A histidine in a loop of the target, a DUF7662 domain-containing protein from Geodermatophilaceae, lay amid the site bound by an antibody Fv in the starting model. No binding was measured for this account, and every structure and outcome in it was a prediction.

Target: MSKYDPLEQWLRDPRRGDEATLGFADVEELLGASLPASAGRHRAWWANDPTHVHARAWLHAGWVVDAVDQRSLRVRFRRAA

Starting Fv: VH: QVQLVQSGAEVKKPGSSVKVSCKASGGTYDYNDFSWVRQAPGQGLEWMGWIDPDEDEINYAQKFQGRVIITADESSNTAYMELNSLKSEDTAVYYCAKIDWSILPGNIFYGNVALGIWGQGTMVTVSS VL: DIVLTQTPLSLPVSLGDQASISCRSSQSLVNSLGRNSLHWYLQKPGQSPKLLIYKVSNRYSGVPDRFSGSGSGTDFTLKISRVEAEDLGVYFCSQVSEGPLRTFGAGTKLELK

Backbone model:
């Protein structure tokens, strides 16, 4: 059971289109918890890297991060082909 | 550049424990995760386990489950690997290693996941 | 665990030769992103391993273009177009396809005839 399970479940909703853009605050609302400081500080935290629990959440849902903007605090997820 | 500096060589008796340290210095922390890999004399590389303190996640290779404890101290940028109930076959060089995220221009979102930064190694000799 | 089998285990060469090292995986290394997470390391005598090639075919910083990697699925190859003295040592392939678990091949020792 992971802190990121709610994000995985949200992305698994079959009614979701092929792209989803969320504010970091929207992600935190889904999680019921804060993102780590690294999410706002290091672009690499958003890498599609299955060694890290947060990336496994969106990767196992069948999605990838394809853009992040740490100034506007937004992230874009896209369905993996 | 991030560098990993490990504690010095150790000589241990069977049945005892060893704790090896790995201090990250000289660069900007991108991830606070560490891997531990060992190499017996004349043998190949063997991944032991990994810690991500940002996410409170620890994973051990099945072979070491129950004997290895990996911890990290974020305030000192230091990871530790403790191996208990030492046997002669635990004689090895123990390495800490990290992913090198500094080389992700352009295609950052697919991660390289390779261990690009390695400590100098710590020789642990287990003999009676 | 995913097993990586390297061949040959020892590869004697003369300087200037081409060299080819094989790494075969017990399972496909194509991850959920359609990517192969297969890497190559070189360990020179008395040194720590150094990353050489990541994600099958990408040369790490400072690695000469005489090194190339290829393959997909279960079969991967490292090639050196013209072996130099500094290339001698043990080459390891490694994978990390699911979660943080990594495995390594047994190594291929590149040595002078």
């Amino acid at each position: 059971m992971s802190k990121y399970d709610p994000l995985e479940q949200w992305l698994r909703d079959p009614r979701r289109g092929d792209e989803a853009t969320l504010g970091f605050a929207d992600v935190e609302e889904l999680l019921g918890a804060s993102l780590p400081a690294s999410a706002g500080r290091h672009r690499a935290w958003w890498a599609n890297d299955p060694t890290h629990v947060h990336a496994r959440a969106w990767l196992h849902a069948g999605w990838v991060v394809d853009a992040v903007d740490q100034r506007s605090l937004r992230v874009r997820f896209r369905r993996a082909a | 550049q991030v560098q990993l500096v490990q504690s010095g060589a150790e000589v241990k008796k069977p049945g005892s424990s060893v704790k090896v340290s790995c201090k990250a210095s000289g660069g900007t922390y991108d991830y606070n995760d560490f891997s531990w890999v060992r190499q017996a004399p004349g043998q190949g590389l063997e991944w032991m386990g990994w810690i991500d303190p940002d996410e409170d996640e620890i994973n051990y290779a099945q072979k070491f489950q129950g004997r290895v404890i990996i911890t990290a101290d974020e305030s000192s940028n230091t990871a530790y690997m403790e191996l208990n109930s030492l046997k002669s076959e635990d004689t090895a060089v123990y390495y800490c290693a990290k992913i090198d995220w500094s080389i992700l221009p352009g295609n950052i979102f697919y991660g390289n996941v390779a261990l690009g930064i390695w400590g100098q190694g710590t020789m642990v000799t287990v003999s009676s | 665990d995913i097993v990586l089998t390297q061949t040959p285990l020892s590869l004697p060469v003369s300087l200037g030769d081409q060299a080819s090292i094989s790494c075969r995986s017990s399972q496909s290394l194509v991850n959920s992103l359609g990517r192969n997470s297969l890497h190559w390391y070189l360990q020179k005598p008395g040194q720590s391993p150094k990353l050489l090639i990541y994600k099958v075919s990408n040369r790490y910083s400072g690695v000469p273009d005489r090194f190339s990697g290829s393959g997909s699925g279960t079969d991967f190859t490292l090639k050196i177009s013209r072996v130099e003295a500094e290339d001698l040592g043990v080459y390891f392939c490694s994978q990390v396809s699911e979660g943080p678990l990594r495995t390594f091949g047994a190594g291929t020792k590149l040595e002078l005839k």

Numbering ran sequentially along each chain. Binder residues carry HC (heavy chain) or LC (light chain), and unprefixed residues belong to the target.

The histidine, H52, shared its loop with N48, D49 and T51, and was met at the start by HC Y31, HC D33 and HC W50. The acidic CDR-H2 faced Y4, S38, H54 and R56, while CDR-H3 ran along R43, A44, A47 and N48. This design was the first running best.

Mutant 1, LC G99S, was level with the running best by the score and was not kept. The CDR-L3 glycine had only grazed P50, T51 and R56, and serine did the same, finding no steady partner for its hydroxyl.

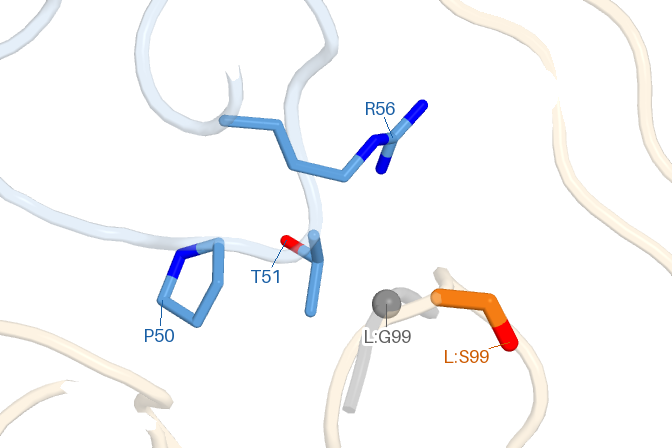
LC G99S beside target P50, T51 and R56, with the old side chain gray, the new one orange and target residues blue. The close-ups each come from a single predicted structure, whose polar contacts are dashed; the description keeps to bonds found in a majority of the models.

Mutant 2 carried HC W101Y and tied by the score, so the starting design stayed. In CDR-H3, tryptophan had packed against A44, A47 and D49. Tyrosine held on to A44 alone but hydrogen-bonded to H52, and the polar gain perhaps just offset the lost packing.

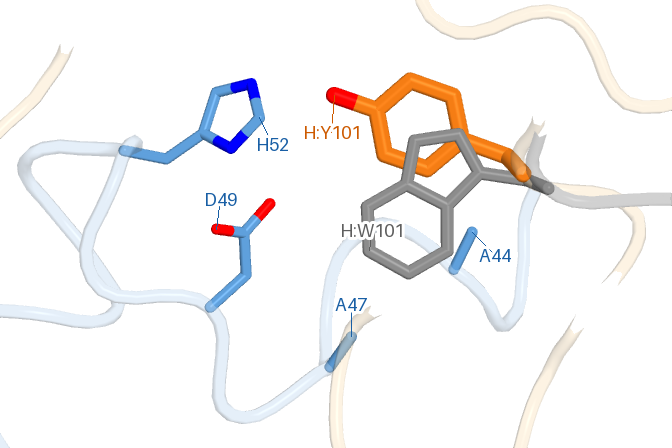
HC W101Y with target A44, A47, D49 and H52.

Mutant 3, HC D52M, was far inferior by the score and was dropped. The CDR-H2 aspartate had made only glancing contact with H52, yet with methionine the complex could not be modelled reliably. So light a contact did not explain the loss, though a short polar side chain may have helped to shape the loop.

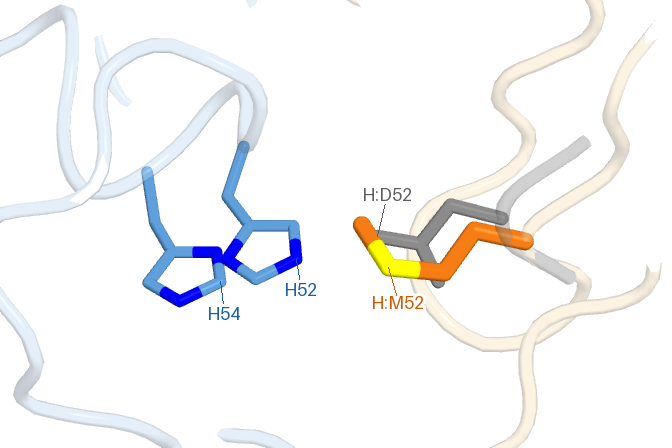
HC D52M near target H52 and H54.

Mutant 4 combined HC E55D, HC N112S and LC N31D. It was superior by the score and became the running best, with all three changes carried forward. At HC 55 in CDR-H2, aspartate preserved the glutamate's hydrogen bonds to Y4 and H54 and its packing on Y4 and V53, and also packed against H54. The shorter acid may have fitted more snugly. Neither of the other positions touched the target consistently before or after, but the gain could not be assigned to any one change.

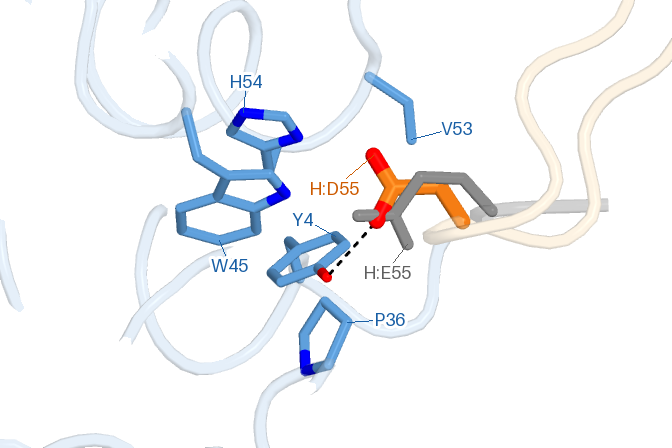
HC E55D among target Y4, P36, W45, V53 and H54.

By the score, mutant 5, HC D54R, was far inferior to the running best, and it was discarded. The CDR-H2 aspartate had rested on P36 and hydrogen-bonded to S38, whereas arginine gave no dependable binding mode. A long cation was probably a poor substitute for a compact hydrogen-bond acceptor at this spot.

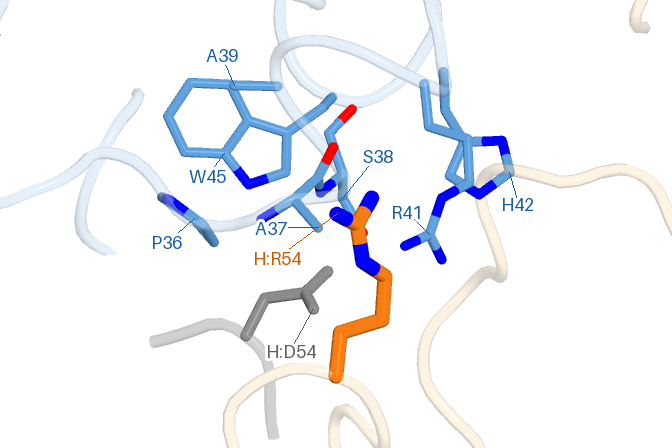
HC D54R laid onto the earlier design's pose, near target P36, S38, R41, H42 and W45.

Mutant 6 introduced HC D55S, proved far inferior by the score and was not retained. The aspartate had bonded to both Y4 and H54, and with serine the Fv could no longer be placed with confidence. Since glutamate had made the same bonds, the likely requirement was a carboxylate, which a small neutral hydroxyl could not replace.

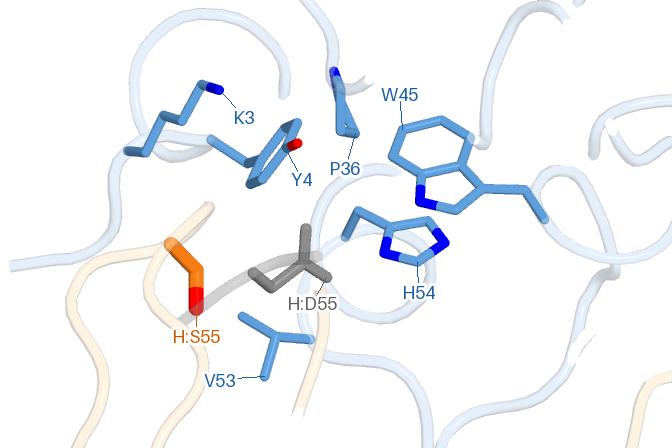
HC D55S with target K3, Y4, V53 and H54.

Mutant 7 brought together HC D30S, HC F109Y and LC G99E. It was far inferior by the score, and none of the three was kept. HC D30 in CDR-H1 had skimmed H42, HC F109 in CDR-H3 had packed on D66, and LC G99 had lain lightly against P50, T51 and R56. The mutant yielded no trustworthy complex. An added hydroxyl near D66 or a bulky acid in place of glycine might have interfered, but the effects were not separable.

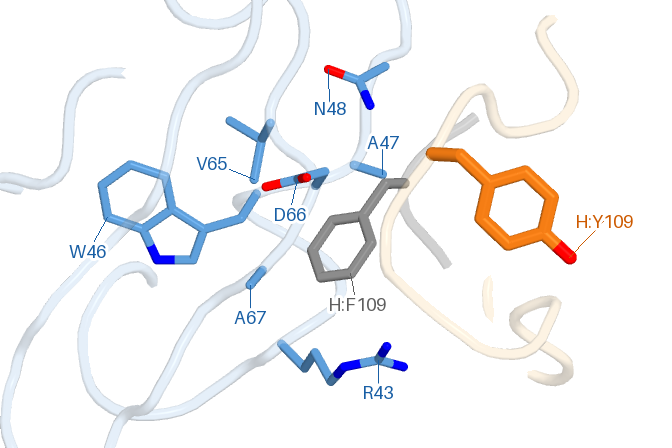
HC F109Y near target R43, N48, V65, D66 and A67.

Mutant 8 repeated HC W101Y, now on the background of mutant 4, and was superior by the score, taking over as the running best. Here the tryptophan had packed only on A44. Tyrosine kept that contact and added hydrogen bonds to D49 and H52, while HC E57 gained packing on V53. Compared with mutant 2, there was less packing to give up and a further partner for the hydroxyl, which may explain the different outcome.

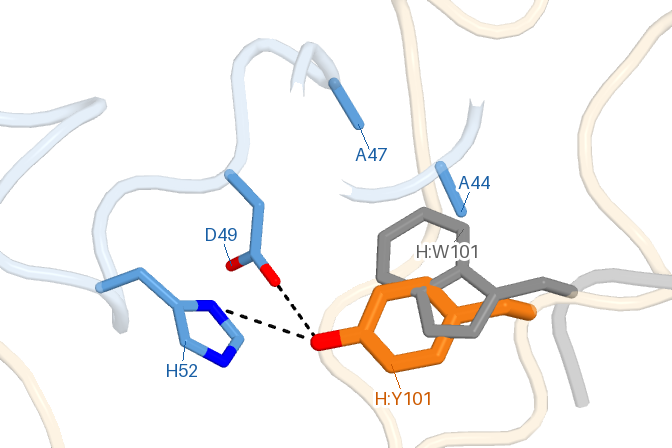
HC W101Y with target A44, A47, D49 and H52.

Mutant 9, with LC L33I, LC P100I and LC R102A, came out far inferior by the score and was set aside. In CDR-L1, isoleucine lost the leucine's packing on L59. In CDR-L3, LC I100 packed on T51, which proline had only brushed, while LC A102 lost the arginine's faint contact with it. HC E57 gained a bond to the V53 backbone, and HC D55 stopped packing on H54. Lost hydrophobic contact or a reshaped CDR-L3 could each have contributed.

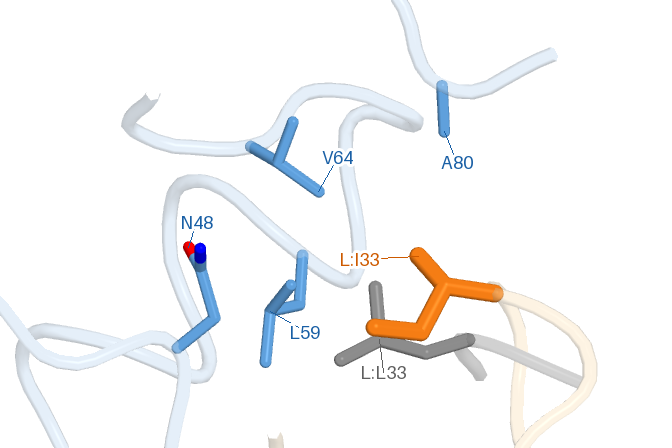
LC L33I near target N48, L59, V64 and A80.

Mutant 10 made the single change HC D54T, which was far inferior by the score and went no further. Threonine leaned on S38 but lacked the aspartate's hydrogen bond to it and the packing on P36. Its neighbour HC D55 lost hold of H54 and formed a salt bridge with K3. New bonds to H52 from HC Y31 and HC D52 did not compensate. Together with the arginine result, this suggested that the aspartate helped keep CDR-H2 in register.

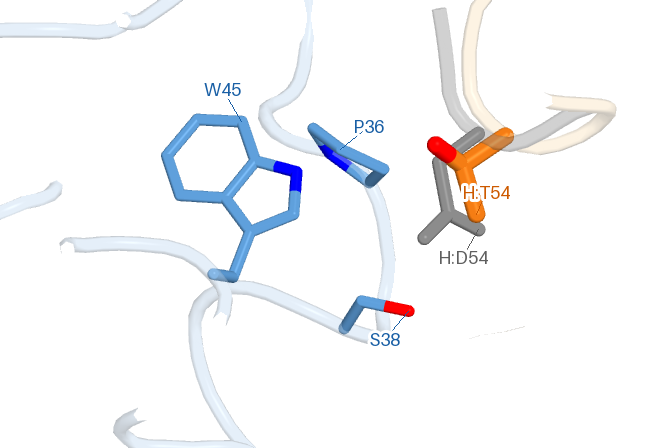
HC D54T beside target P36, S38 and W45.

Mutant 11, HC L104E, was inferior by the score, leaving the running best unchanged. The CDR-H3 leucine had packed on A44, and glutamate made no lasting contact, plausibly because an alanine methyl offered nothing to a charge. HC I108 picked up A44 and LC R35 bonded to the N48 backbone, but HC D55 lost its packing on H54.

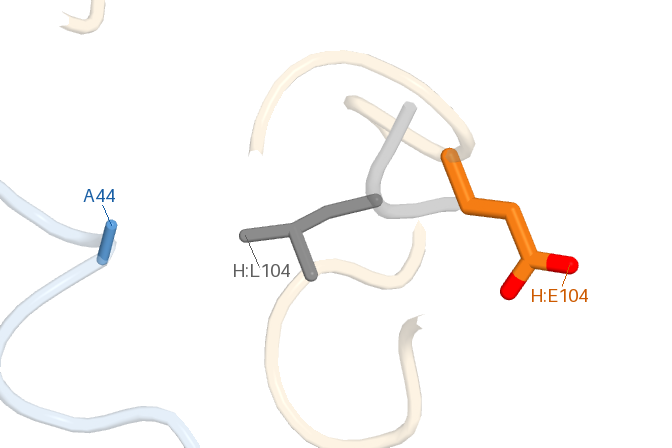
HC L104E with target A44.

With HC G111S, mutant 12 was superior by the score and became the running best. The CDR-H3 glycine had had no regular contact with the target, whereas serine hydrogen-bonded to D49 through both backbone and side chain. LC R35 gained a salt bridge to D49 and a bond to the N48 backbone. HC E57 traded packing on V53 for a bond to its backbone, HC D33 lost its bond to H52, and HC D55 lost packing on H54. The donors gathered around the D49 carboxylate apparently outweighed these losses.

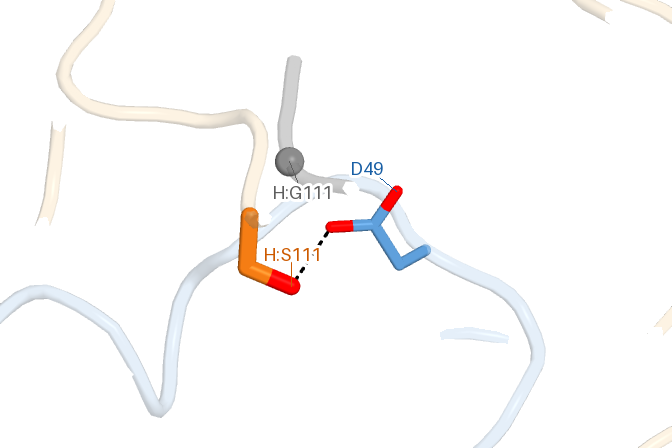
HC G111S with target D49.

Mutant 13, HC Y29S, was about equal to the running best by the score and was not adopted. The CDR-H1 tyrosine had by then been at the fringe of H42, and serine made no persistent contact. HC D30 gained a backbone hydrogen bond to S38 and a salt bridge with R41. The ring seemed dispensable in this pose.

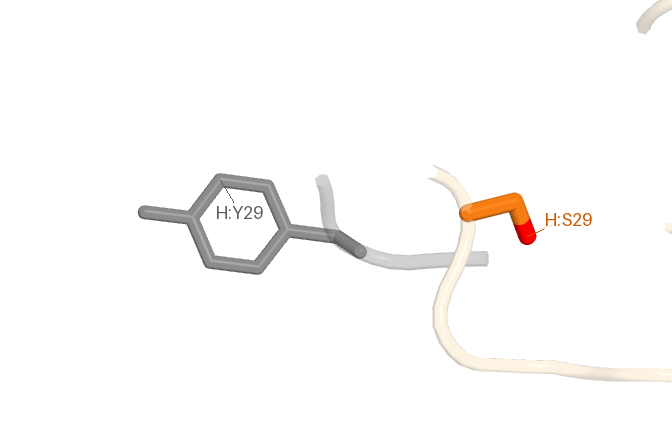
HC Y29S, with the old binder laid onto the new pose and no target residue close enough to be drawn.

Mutant 14 joined HC E57R, LC R35V and LC P100E. By the score it was far inferior, and it was abandoned without a credible pose. HC E57 had paired with R56 and the V53 backbone, LC R35 with D49 and the N48 backbone, and LC P100 had just reached T51 and R56. Putting arginine opposite R56 and removing the cation from D49 were both plausible causes, though neither was tested alone.

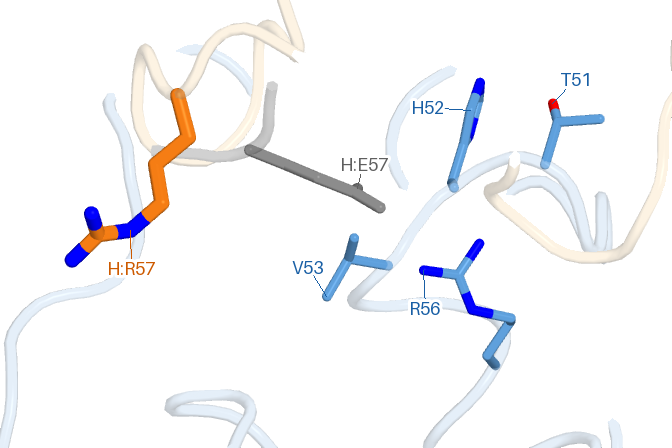
HC E57R near target T51, H52, V53 and R56.

Mutant 15 carried HC D55E, HC F109I and HC Y110L, was far inferior by the score, and was not taken forward. Glutamate reproduced the aspartate's contacts with Y4, V53 and H54. HC F109 had made a backbone-to-backbone hydrogen bond with N48 and covered the strand from V65 to V68, but isoleucine only skirted N48, V64 and V65. HC L110 lost the tyrosine's light contacts with A47, N48 and D49. Elsewhere, HC Y31 and HC W50 gained packing, while HC D52 came off H52, HC E57 lost V53, and HC S111 lost its backbone bond to D49. The contacts pointed towards the missing aromatic rings in CDR-H3, without isolating a cause.

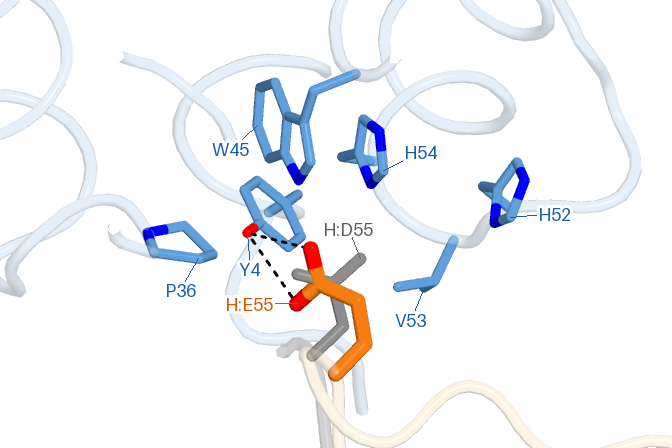
HC D55E among target Y4, V53 and H54.

The overall best was mutant 12, carrying HC E55D, HC W101Y, HC G111S, HC N112S and LC N31D. It was far superior to the start by the score, and its interface was predicted with confidence.

Final Fv: VH: QVQLVQSGAEVKKPGSSVKVSCKASGGTYDYNDFSWVRQAPGQGLEWMGWIDPDDDEINYAQKFQGRVIITADESSNTAYMELNSLKSEDTAVYYCAKIDYSILPGNIFYSSVALGIWGQGTMVTVSS VL: DIVLTQTPLSLPVSLGDQASISCRSSQSLVDSLGRNSLHWYLQKPGQSPKLLIYKVSNRYSGVPDRFSGSGSGTDFTLKISRVEAEDLGVYFCSQVSEGPLRTFGAGTKLELK

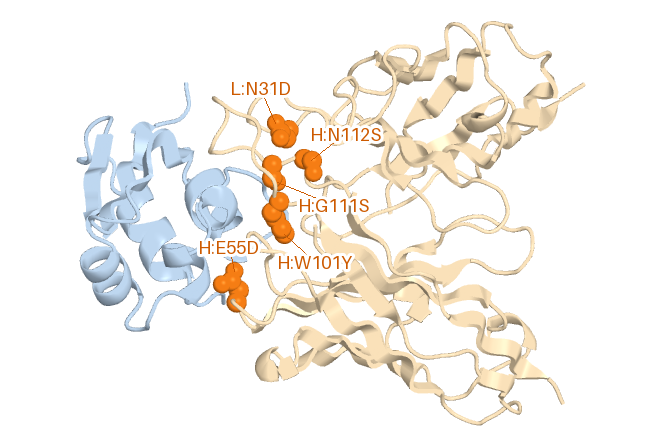
The whole final complex, with the target pale blue, the binder pale orange and side chains that differ from the start as orange spheres.

The predictions favored an acidic CDR-H2, with aspartate at HC 52 beside H52, aspartate at HC 54 for P36 and S38, and a carboxylate at HC 55 for Y4 and H54. Glutamate at HC 57 complemented R56. Around D49 they favored donors and positive charge, namely serine at HC 111, supported by LC R35 and LC K55. Tyrosine at HC 101 linked A44 with H52, although its advantage depended on the background. Nonpolar side chains appeared to suit HC 104 near A44, HC 109 over the V65 to V68 strand, and LC 33, which finally packed on V64. The evidence for HC 57, HC 109, LC 33 and LC 35 came only from contacts and combined changes.

Serine was tolerated at the peripheral HC 29 and LC 99. The predictions disfavored removing the CDR-H2 acids and placing a charge at HC 104 and, less certainly, trimming the aromatic rings at HC 109 and HC 110 or breaking the charge pairs with D49 and R56.